# Mutating an antibody against ribosomal protein bS6

Our target is the bacterial small ribosomal subunit protein bS6: MAKVTANYEVVYIVDPAQGEESIAAMVAKFKALAEQHGSAVEVEEWGARKLAYPINYKNDGYYVLMTFTSGPEFPKELDRVLGITEGVMRSMIVCKGE

We start from this antibody Fv, numbered sequentially along each chain: VH: QVQLVQSGAEVKKPGASVKVSCKASGYTFTDYAINWVRQATGQGLEWMGWMDPENGATGYAQKFQGRVTMTRNTSISTAYMELSSLRSEDTAVYYCARNSYPSGFPELRPLGVWGQGTTVTVSS VL: QSVLTQPPSVSAAPGQKVTISCSGSSSNSGRMLVYWYQQLPGTAPKLLIYSNKRRPSGIPDRFSGSKSGTSATLGITGLQTGDEADYYCGTDDQGEEVTAVFGGGTKLTVL

Backbone model:
């Protein structure tokens, strides 16, 4: 489709209690999903960090940045999938423009 | 156009308090955290804290803990920073700045929009 | 100790490139995220680089950022006289507390 593509950033926070292997699998899953539906996918793991305030009584999260280019429908689907994925504490998707 | 417009200059005596306002426009005020940063004349930037306007949550730099209060009035899209027990070394320009990331992530601080600054002078 | 160290000044001629360093102490873990701000004389700071290397819309690519461990670098190529300003690094990672700190600033002179 020649419809508008844009650059997106997603930051998502994973519960560190998931463990290293589960976190790595989750990161790979979302990267593959972005590669299937968009392009120019990059992942940067920011790692364990203190939350500004607790989420479900937890004070730490594992932060992941993913950037990609896609049409507008994929960010909606990614937001939905992040929102229902067990172990994802919080996420945001920001459009950085076209 | 996203803007932050601050209240005017203040002159205070030691021991007094100052409350600086920061009115936001051009965006949904409750969606983004407000940070406060000050700069003494000829000096660098000093972070004071953040305030999440959706729920009023705050985080303060330890240096200011106990002297600073950051609040908001969502009905007029305005953030406030109040600094008490003023000393001459509190003389500075005080800035509000909006986090470009949504308010759920105040610990990530791309401060993309800044107010014009408010000069506070503390002298006896 | 949560300190970001920058050189107090750097200078270069128009058209040249310059780098500005920002070094954290051991208390600024290797997971710090670095932000760079430009402050032109008499103005509020302006965000140049966020999250180590990302550029906001409207910032030309002659401004670049990089980070390795607790050290970060702002690069400016094709220097213009309008780039003469104070430059500050900042971070949002400071050990046990979720706080922020700025470096002391670097004055860039374009000769």
């Amino acid at each position: 489709m020649a419809k508008v593509t844009a650059n997106y950033e997603v930051v998502y926070i994973v519960d560190p209690a998931q463990g290293e292997e589960s976190i790595a699998a989750m990161v790979a899953k979302f990267k593959a999903l972005a590669e299937q539906h968009g392009s120019a996918v990059e992942v940067e793991e920011w790692g364990a960090r203190k939350l500004a305030y607790p989420i479900n009584y937890k004070n730490d999260g594992y932060y992941v940045l993913m950037t990609f280019t896609s049409g507008p429908e994929f960010p909606k689907e990614l937001d939905r999938v992040l929102g229902i994925t067990e172990g994802v504490m919080r996420s945001m998707i920001v459009c950085k423009g076209e | 156009q996203v803007q932050l417009v601050q209240s005017g200059a203040e002159v205070k005596k030691p021991g007094a308090s100052v409350k600086v306002s920061c009115k936001a426009s051009g965006y949904t005020f409750t969606d983004y955290a407000i940070n406060w940063v000050r700069q003494a004349t000829g000096q660098g930037l000093e972070w004071m804290g953040w305030m999440d306007p959706e729920n009023g949550a705050t985080g303060y730099a330890q240096k200011f803990q106990g002297r600073v209060t950051m609040t908001r009035n969502t009905s007029i899209s305005t953030a406030y920073m109040e600094l008490s027990s003023l000393r001459s070394e509190d003389t500075a320009v005080y800035y509000c700045a909006r986090n470009s990331y949504p308010s759920g992530f105040p610990e990530l601080r791309p401060l993309g929009v800044w107010g014009q600054g408010t000069t506070v002078t503390v002298s006896s | 100790q949560s300190v970001l160290t920058q050189p107090p000044s750097v200078s270069a001629a128009p058209g040249q490139k310059v780098t500005i360093s920002c070094s954290g102490s051991s208390s600024n873990s290797g997971r710090m995220l670095v932000y760079w701000y430009q402050q032109l004389p008499g103005t509020a700071p302006k965000l140049l680089i966020y999250s180590n290397k990302r550029r906001p819309s409207g910032i030309p690519d002659r401004f670049s950022g990089s980070k390795s461990g607790t050290s970060a670098t702002l690069g400016i190529t094709g220097l213009q006289t309008g780039d003469e300003a104070d430059y500050y690094c900042g971070t949002d990672d400071q050990g046990e507390e979720v706080t922020a700190v700025f470096g002391g600033g670097t004055k860039l002179t374009v000769l």

Every structure and outcome here is a computer prediction, not a measurement.

## L:Tyr50 to Trp

We begin on the light chain, marked L: (heavy is H:, and target residues have no prefix). Framework residue L:Tyr50 rests against Glu9 and hydrogen-bonds to both Glu9 and Lys96. We make it tryptophan.

The mutant ranks lower than the starting design, which remains our reference, the best so far. Tryptophan only grazes Glu9, and L:Ser57 loses its bond to the Lys96 backbone. These charged residues probably need the tyrosine hydroxyl more than a bigger ring.

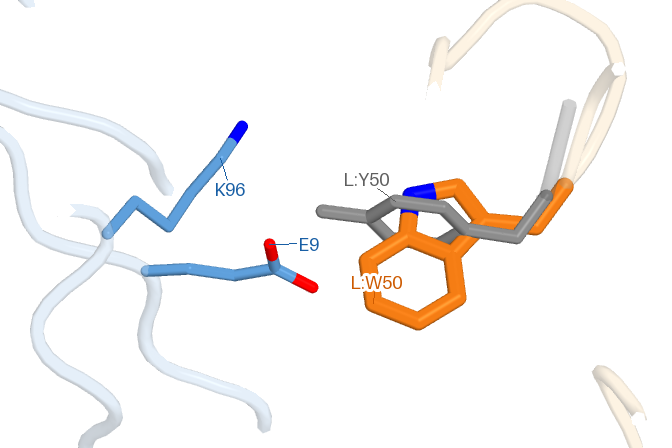
L:Tyr50 to Trp, with the old side chain gray, the new one orange, and target residues Glu9 and Lys96 blue. Dashes in these pictures mark polar contacts in a single prediction; only those that persist from model to model count as bonds in the text.

## H:Leu108 to Ile

In CDR-H3, H:Leu108 lies against two aromatic residues, Trp46 and Tyr63. What if we substitute its isomer, isoleucine?

Computed binding hardly moves, so we keep leucine. Isoleucine reaches the same two rings, suggesting that either branching pattern fits at this size.

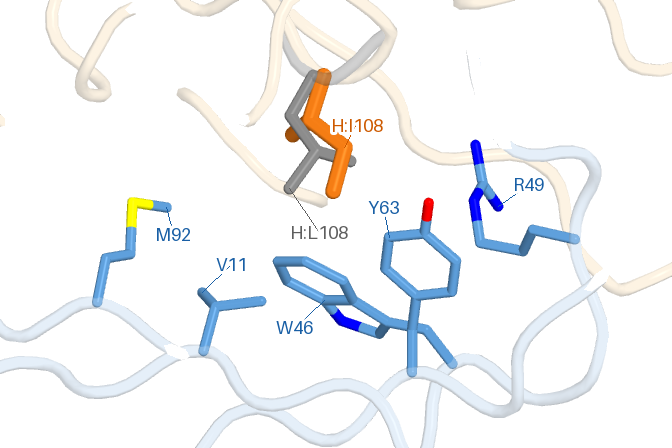
H:Leu108 to Ile, with Trp46 and Tyr63 among its neighbours.

## L:Asp92 to Trp

Now take L:Asp92 in CDR-L3, which forms a salt bridge with Arg49, and replace it with tryptophan.

The modelled interaction gets much weaker, and aspartate stays. Tryptophan scarcely meets Arg49, and a new contact between H:Tyr101 and Val11 does not compensate. The likely cost is leaving the target's arginine without its negative partner.

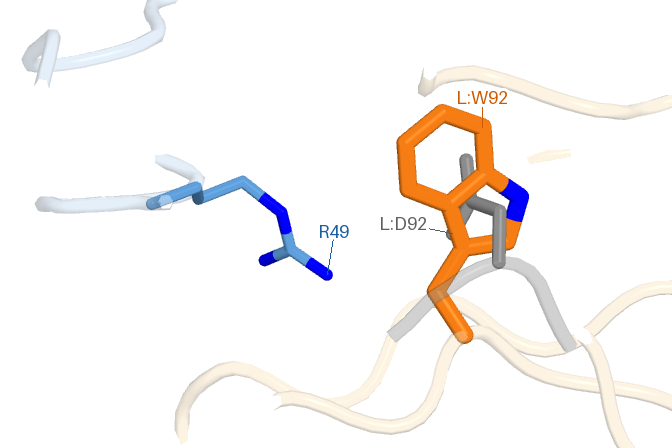
L:Asp92 to Trp, beside Arg49.

## L:Gly95 to Asp

Further along that loop, L:Gly95 just brushes Lys50. This mutation puts an aspartate there.

The two designs rank about level, and the reference stands. The new residue and L:Gln94 both make backbone hydrogen bonds to Lys50, and L:Arg55 makes one to Lys96. No salt bridge appears, so the added charge may be contributing little.

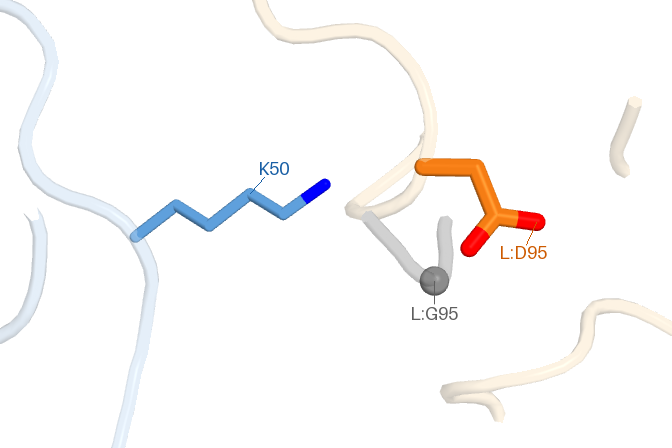
L:Gly95 to Asp, near Lys50.

## H:Glu107 to Gly

Back in CDR-H3, H:Glu107 sits against Ala52 and Tyr63 and hydrogen-bonds to the latter. Glycine removes its side chain.

This mutant underperforms in silico and is set aside. Glycine makes a backbone bond to Arg49, and its loop neighbours find new contacts with Tyr53 and Ile55. But the glutamate's contacts are gone, H:Trp50 leaves Tyr53, and L:Arg54 loses its salt bridges. The side chain plausibly helps hold the wider interface in place.

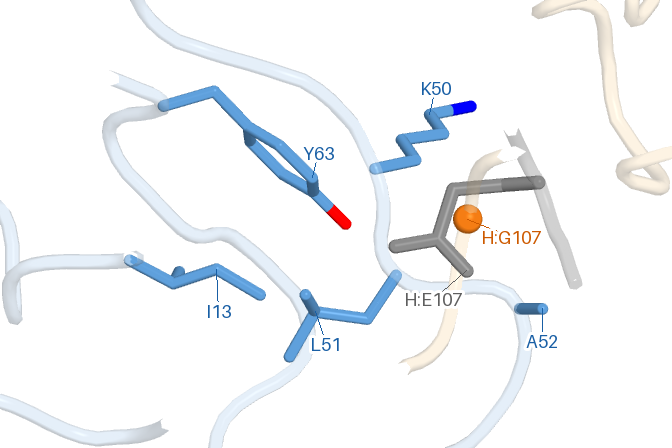
H:Glu107 to Gly, with Leu51, Ala52 and Tyr63.

## H:Leu108 to Trp

We return to H:Leu108, against Trp46 and Tyr63, this time with tryptophan.

Computed binding goes down, so leucine stays again. The ring keeps Trp46 and reaches Val11, but gives up Tyr63. Since isoleucine is tolerated, this spot seems to suit a medium-sized aliphatic group.

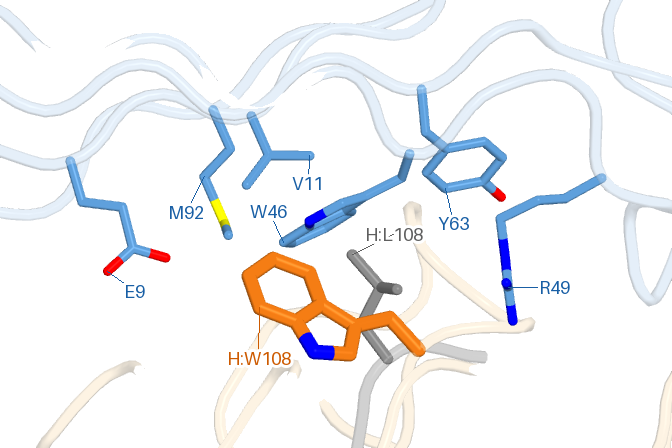
H:Leu108 to Trp, among Val11, Trp46 and Tyr63.

## H:Pro106 to Ile

Also in CDR-H3, H:Pro106 leans on Ala52 and Tyr53 in a target loop. We change it to isoleucine.

The mutant comes out ahead in the prediction and becomes the reference. Curiously, isoleucine only skims those two residues, so its own contacts do not explain the gain. Elsewhere, H:Glu107 picks up Leu51, and the L:Arg55 backbone bonds to Lys96. Perhaps removing proline's ring lets the loop settle differently.

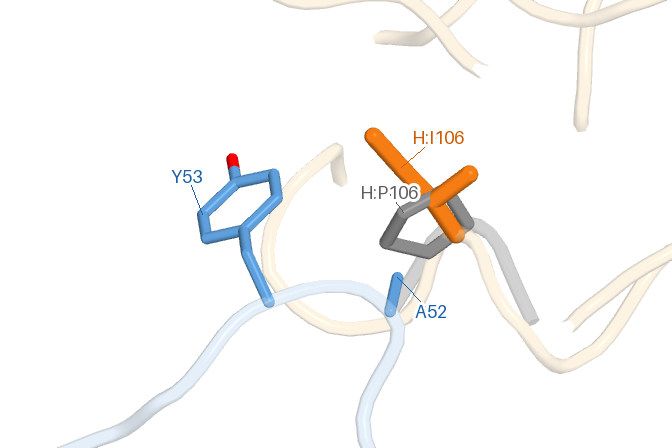
H:Pro106 to Ile, beside Ala52 and Tyr53.

## L:Glu96 to Asp

L:Glu96, in CDR-L3, has only a glancing contact with Lys50. Aspartate keeps the charge on a shorter side chain.

The prediction is essentially a tie, and we retain glutamate. A backbone bond to Lys50 appears, while H:Glu107 loses Leu51. Side-chain length apparently matters little here.

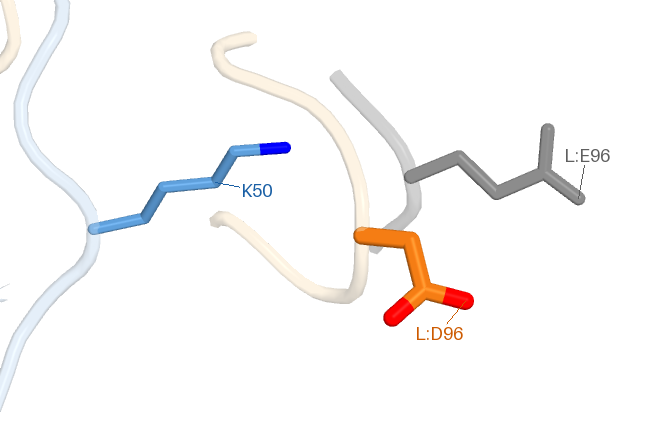
L:Glu96 to Asp, near Lys50.

## L:Arg54 to Tyr

In CDR-L2, L:Arg54 forms salt bridges with Glu42 and Glu44 and touches Leu65. What happens with an uncharged tyrosine?

The modelled interaction is about as strong as before, and the reference is unchanged. Tyrosine hydrogen-bonds to Glu44 and keeps Leu65, though L:Arg55 and L:Ser57 lose their bonds to Lys96, and H:Glu107 its packing against Tyr63. A large polar side chain may be enough here, even without charge.

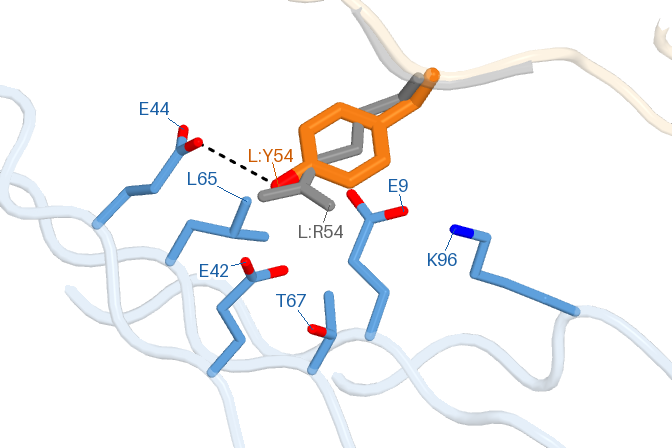
L:Arg54 to Tyr, with Glu42, Glu44 and Leu65.

## H:Ile106 to Val

Next we shorten H:Ile106, in light contact with Ala52 and Tyr53, to valine.

The two perform alike in silico, and isoleucine stays. Valine touches the same pair just as lightly, and H:Glu107 slips off Leu51. This fits the idea that replacing proline matters more than the exact size of its replacement.

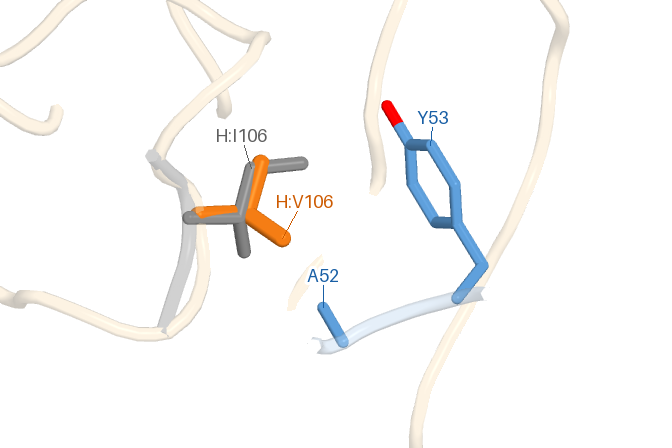
H:Ile106 to Val, beside Ala52 and Tyr53.

## L:Arg55 to Trp

L:Arg55, in CDR-L2, bonds to Lys96 through its backbone. We try tryptophan.

The ranking barely shifts, so we keep arginine. The backbone bond survives, although the bond from L:Ser57 to Lys96 goes. Presumably a main-chain contact leaves considerable freedom in the side chain.

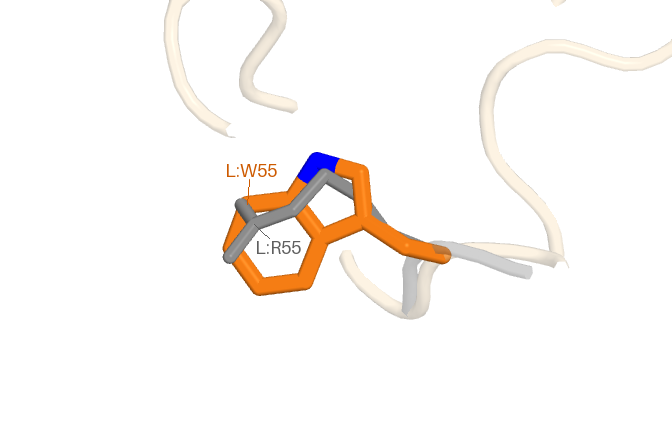
L:Arg55 to Trp, with no target residue close enough to draw.

## L:Leu33 to Phe

In CDR-L1, L:Leu33 nestles against Trp46 and Arg49. Phenylalanine offers a larger, flatter hydrophobic group.

It comes out behind in the prediction and is dropped. The ring keeps Trp46 but loses Arg49. L:Lys53 gains a salt bridge with Glu42, yet L:Tyr50 no longer rests on Glu9, and L:Arg55 lets go of Lys96. The extra bulk may nudge the light chain out of position.

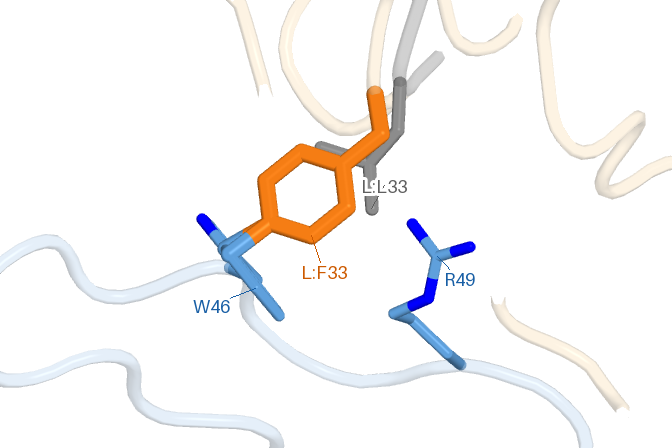
L:Leu33 to Phe, next to Trp46 and Arg49.

## H:Trp50 to Leu

Over in CDR-H2, H:Trp50 lies against Tyr53. This mutant carries leucine instead.

Computed binding falls, and tryptophan keeps its place. Leucine finds no lasting contact with the target, and H:Glu107 loses Leu51. It probably takes a broad ring to reach Tyr53 from here.

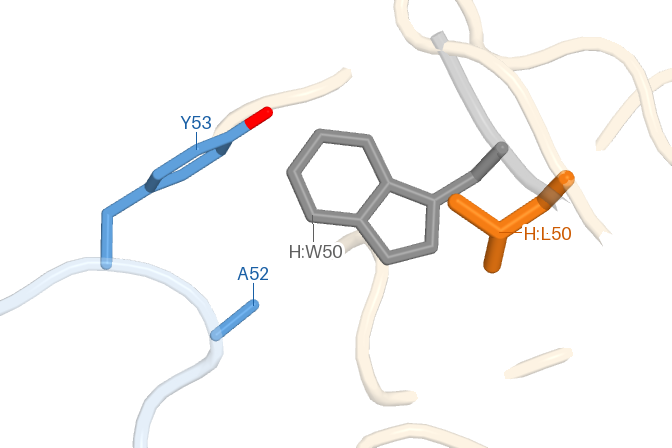
H:Trp50 to Leu, with Ala52 and Tyr53.

## H:Phe105 to Asn

H:Phe105, in CDR-H3, covers Val11, Ile13, Arg90, Ser91 and Met92 on the target's strands. We exchange it for asparagine.

The mutant ranks far lower, so phenylalanine remains. Of those partners, asparagine retains only Met92, and the L:Arg55 bond to Lys96 also disappears. A small polar amide is likely a poor cover for this largely hydrophobic patch.

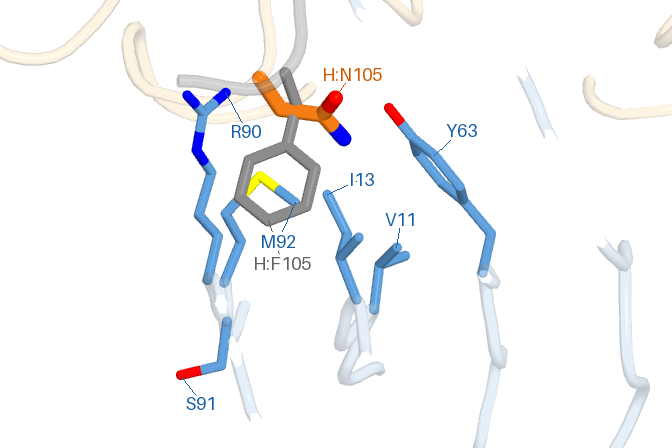
H:Phe105 to Asn, among Val11, Ile13, Arg90, Ser91 and Met92.

## H:Gly104 to Asp

Next door, H:Gly104 makes only faint contact with Arg90 in the current reference. Aspartate places a negative charge near that arginine.

Computed binding holds roughly steady, and glycine stays. Aspartate lies against Arg90 and bonds to it through the backbone, but forms no salt bridge, which may be why we see no benefit.

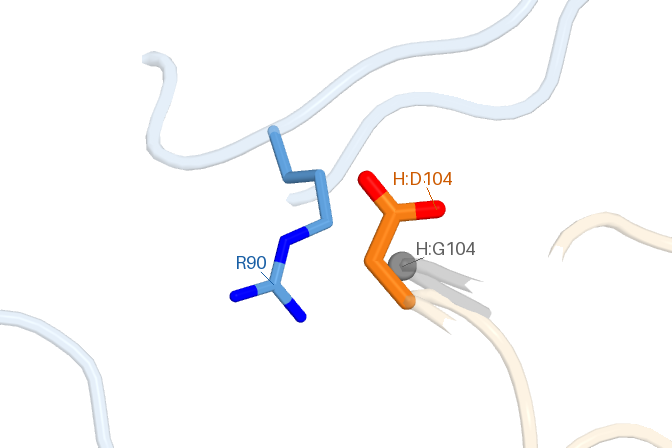
H:Gly104 to Asp, beside Arg90.

## L:Arg31 to Tyr

L:Arg31, in CDR-L1, makes a backbone hydrogen bond to Arg49. We mutate it to tyrosine.

The modelled interaction gets stronger, giving us a new reference. Tyrosine preserves that bond and adds packing against Trp46. Meanwhile L:Lys53 pairs with Glu42, and L:Ser57 releases Lys96. The aromatic contact is a likely contributor, and removing a positive charge near Arg49 may help too.

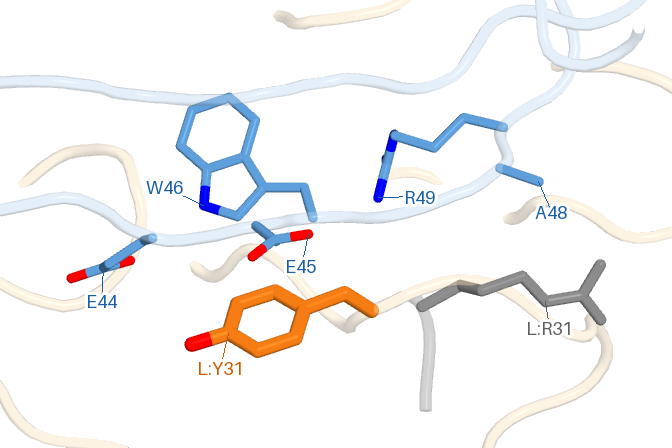
L:Arg31 to Tyr, with Trp46 and Arg49 among its neighbours.

## L:Ser51 to Phe

In CDR-L2, the small L:Ser51 touches Trp46. Suppose we put phenylalanine there.

This mutant outperforms the reference in silico, and we carry it forward. The ring contacts both Trp46 and Leu65, and L:Arg54 gains a hydrogen bond to Thr67. Phenylalanine seems to fill hydrophobic space that serine leaves open.

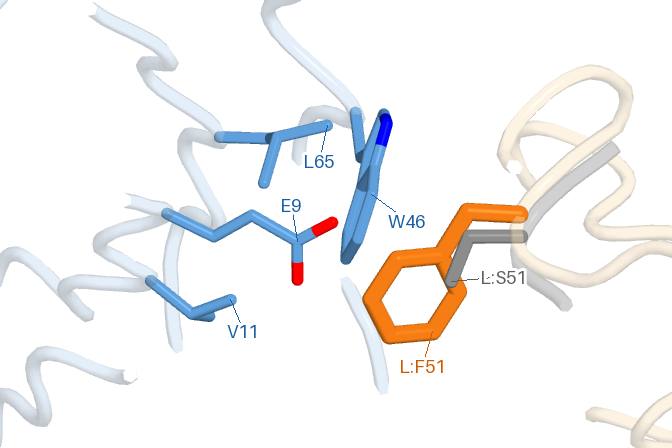
L:Ser51 to Phe, with Glu9, Val11, Trp46 and Leu65.

## H:Pro106 to Ile, L:Arg31 to Tyr and L:Ser51 to Phe together

Our best design carries these three mutations. It ranks far higher than the start, and its interface is predicted with confidence.

Here is its sequence: VH: QVQLVQSGAEVKKPGASVKVSCKASGYTFTDYAINWVRQATGQGLEWMGWMDPENGATGYAQKFQGRVTMTRNTSISTAYMELSSLRSEDTAVYYCARNSYPSGFIELRPLGVWGQGTTVTVSS VL: QSVLTQPPSVSAAPGQKVTISCSGSSSNSGYMLVYWYQQLPGTAPKLLIYFNKRRPSGIPDRFSGSKSGTSATLGITGLQTGDEADYYCGTDDQGEEVTAVFGGGTKLTVL

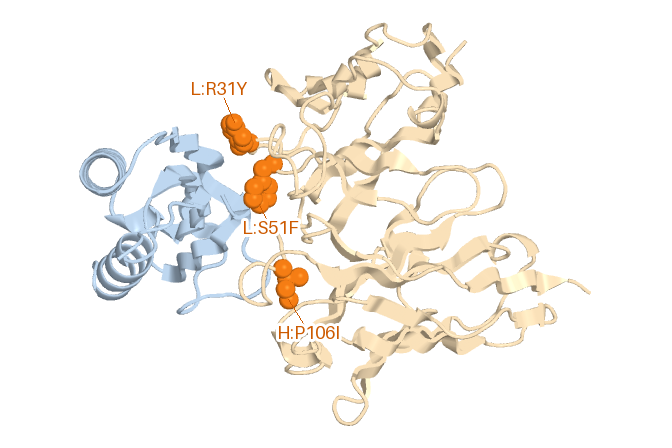
The whole final complex, with the target pale blue, the binder pale orange and the mutated side chains as orange spheres.

So what does bS6 want from a binder? The predictions favor hydrophobic cover on its strands: phenylalanine at H:105 over Val11, Ile13 and Met92, and aromatic rings at L:31 and L:51 against Trp46. Around that same tryptophan, they prefer medium aliphatic side chains at L:33 and H:108. Along the target loop, they favor tryptophan at H:50 for Tyr53, and isoleucine or valine in place of proline at H:106.

The favored polar partners are specific: aspartate at L:92 for Arg49, tyrosine at L:50 for Glu9 and Lys96, and glutamate at H:107 for Tyr63. Adding acids near Lys50 or Arg90 brings no clear predicted gain.

Going by these predictions, we should avoid aromatic bulk at L:33 and H:108, removing those polar partners, and shrinking the rings at H:50 and H:105. Above all, we should keep the hydrophobic patch under H:Phe105 covered and Arg49 paired.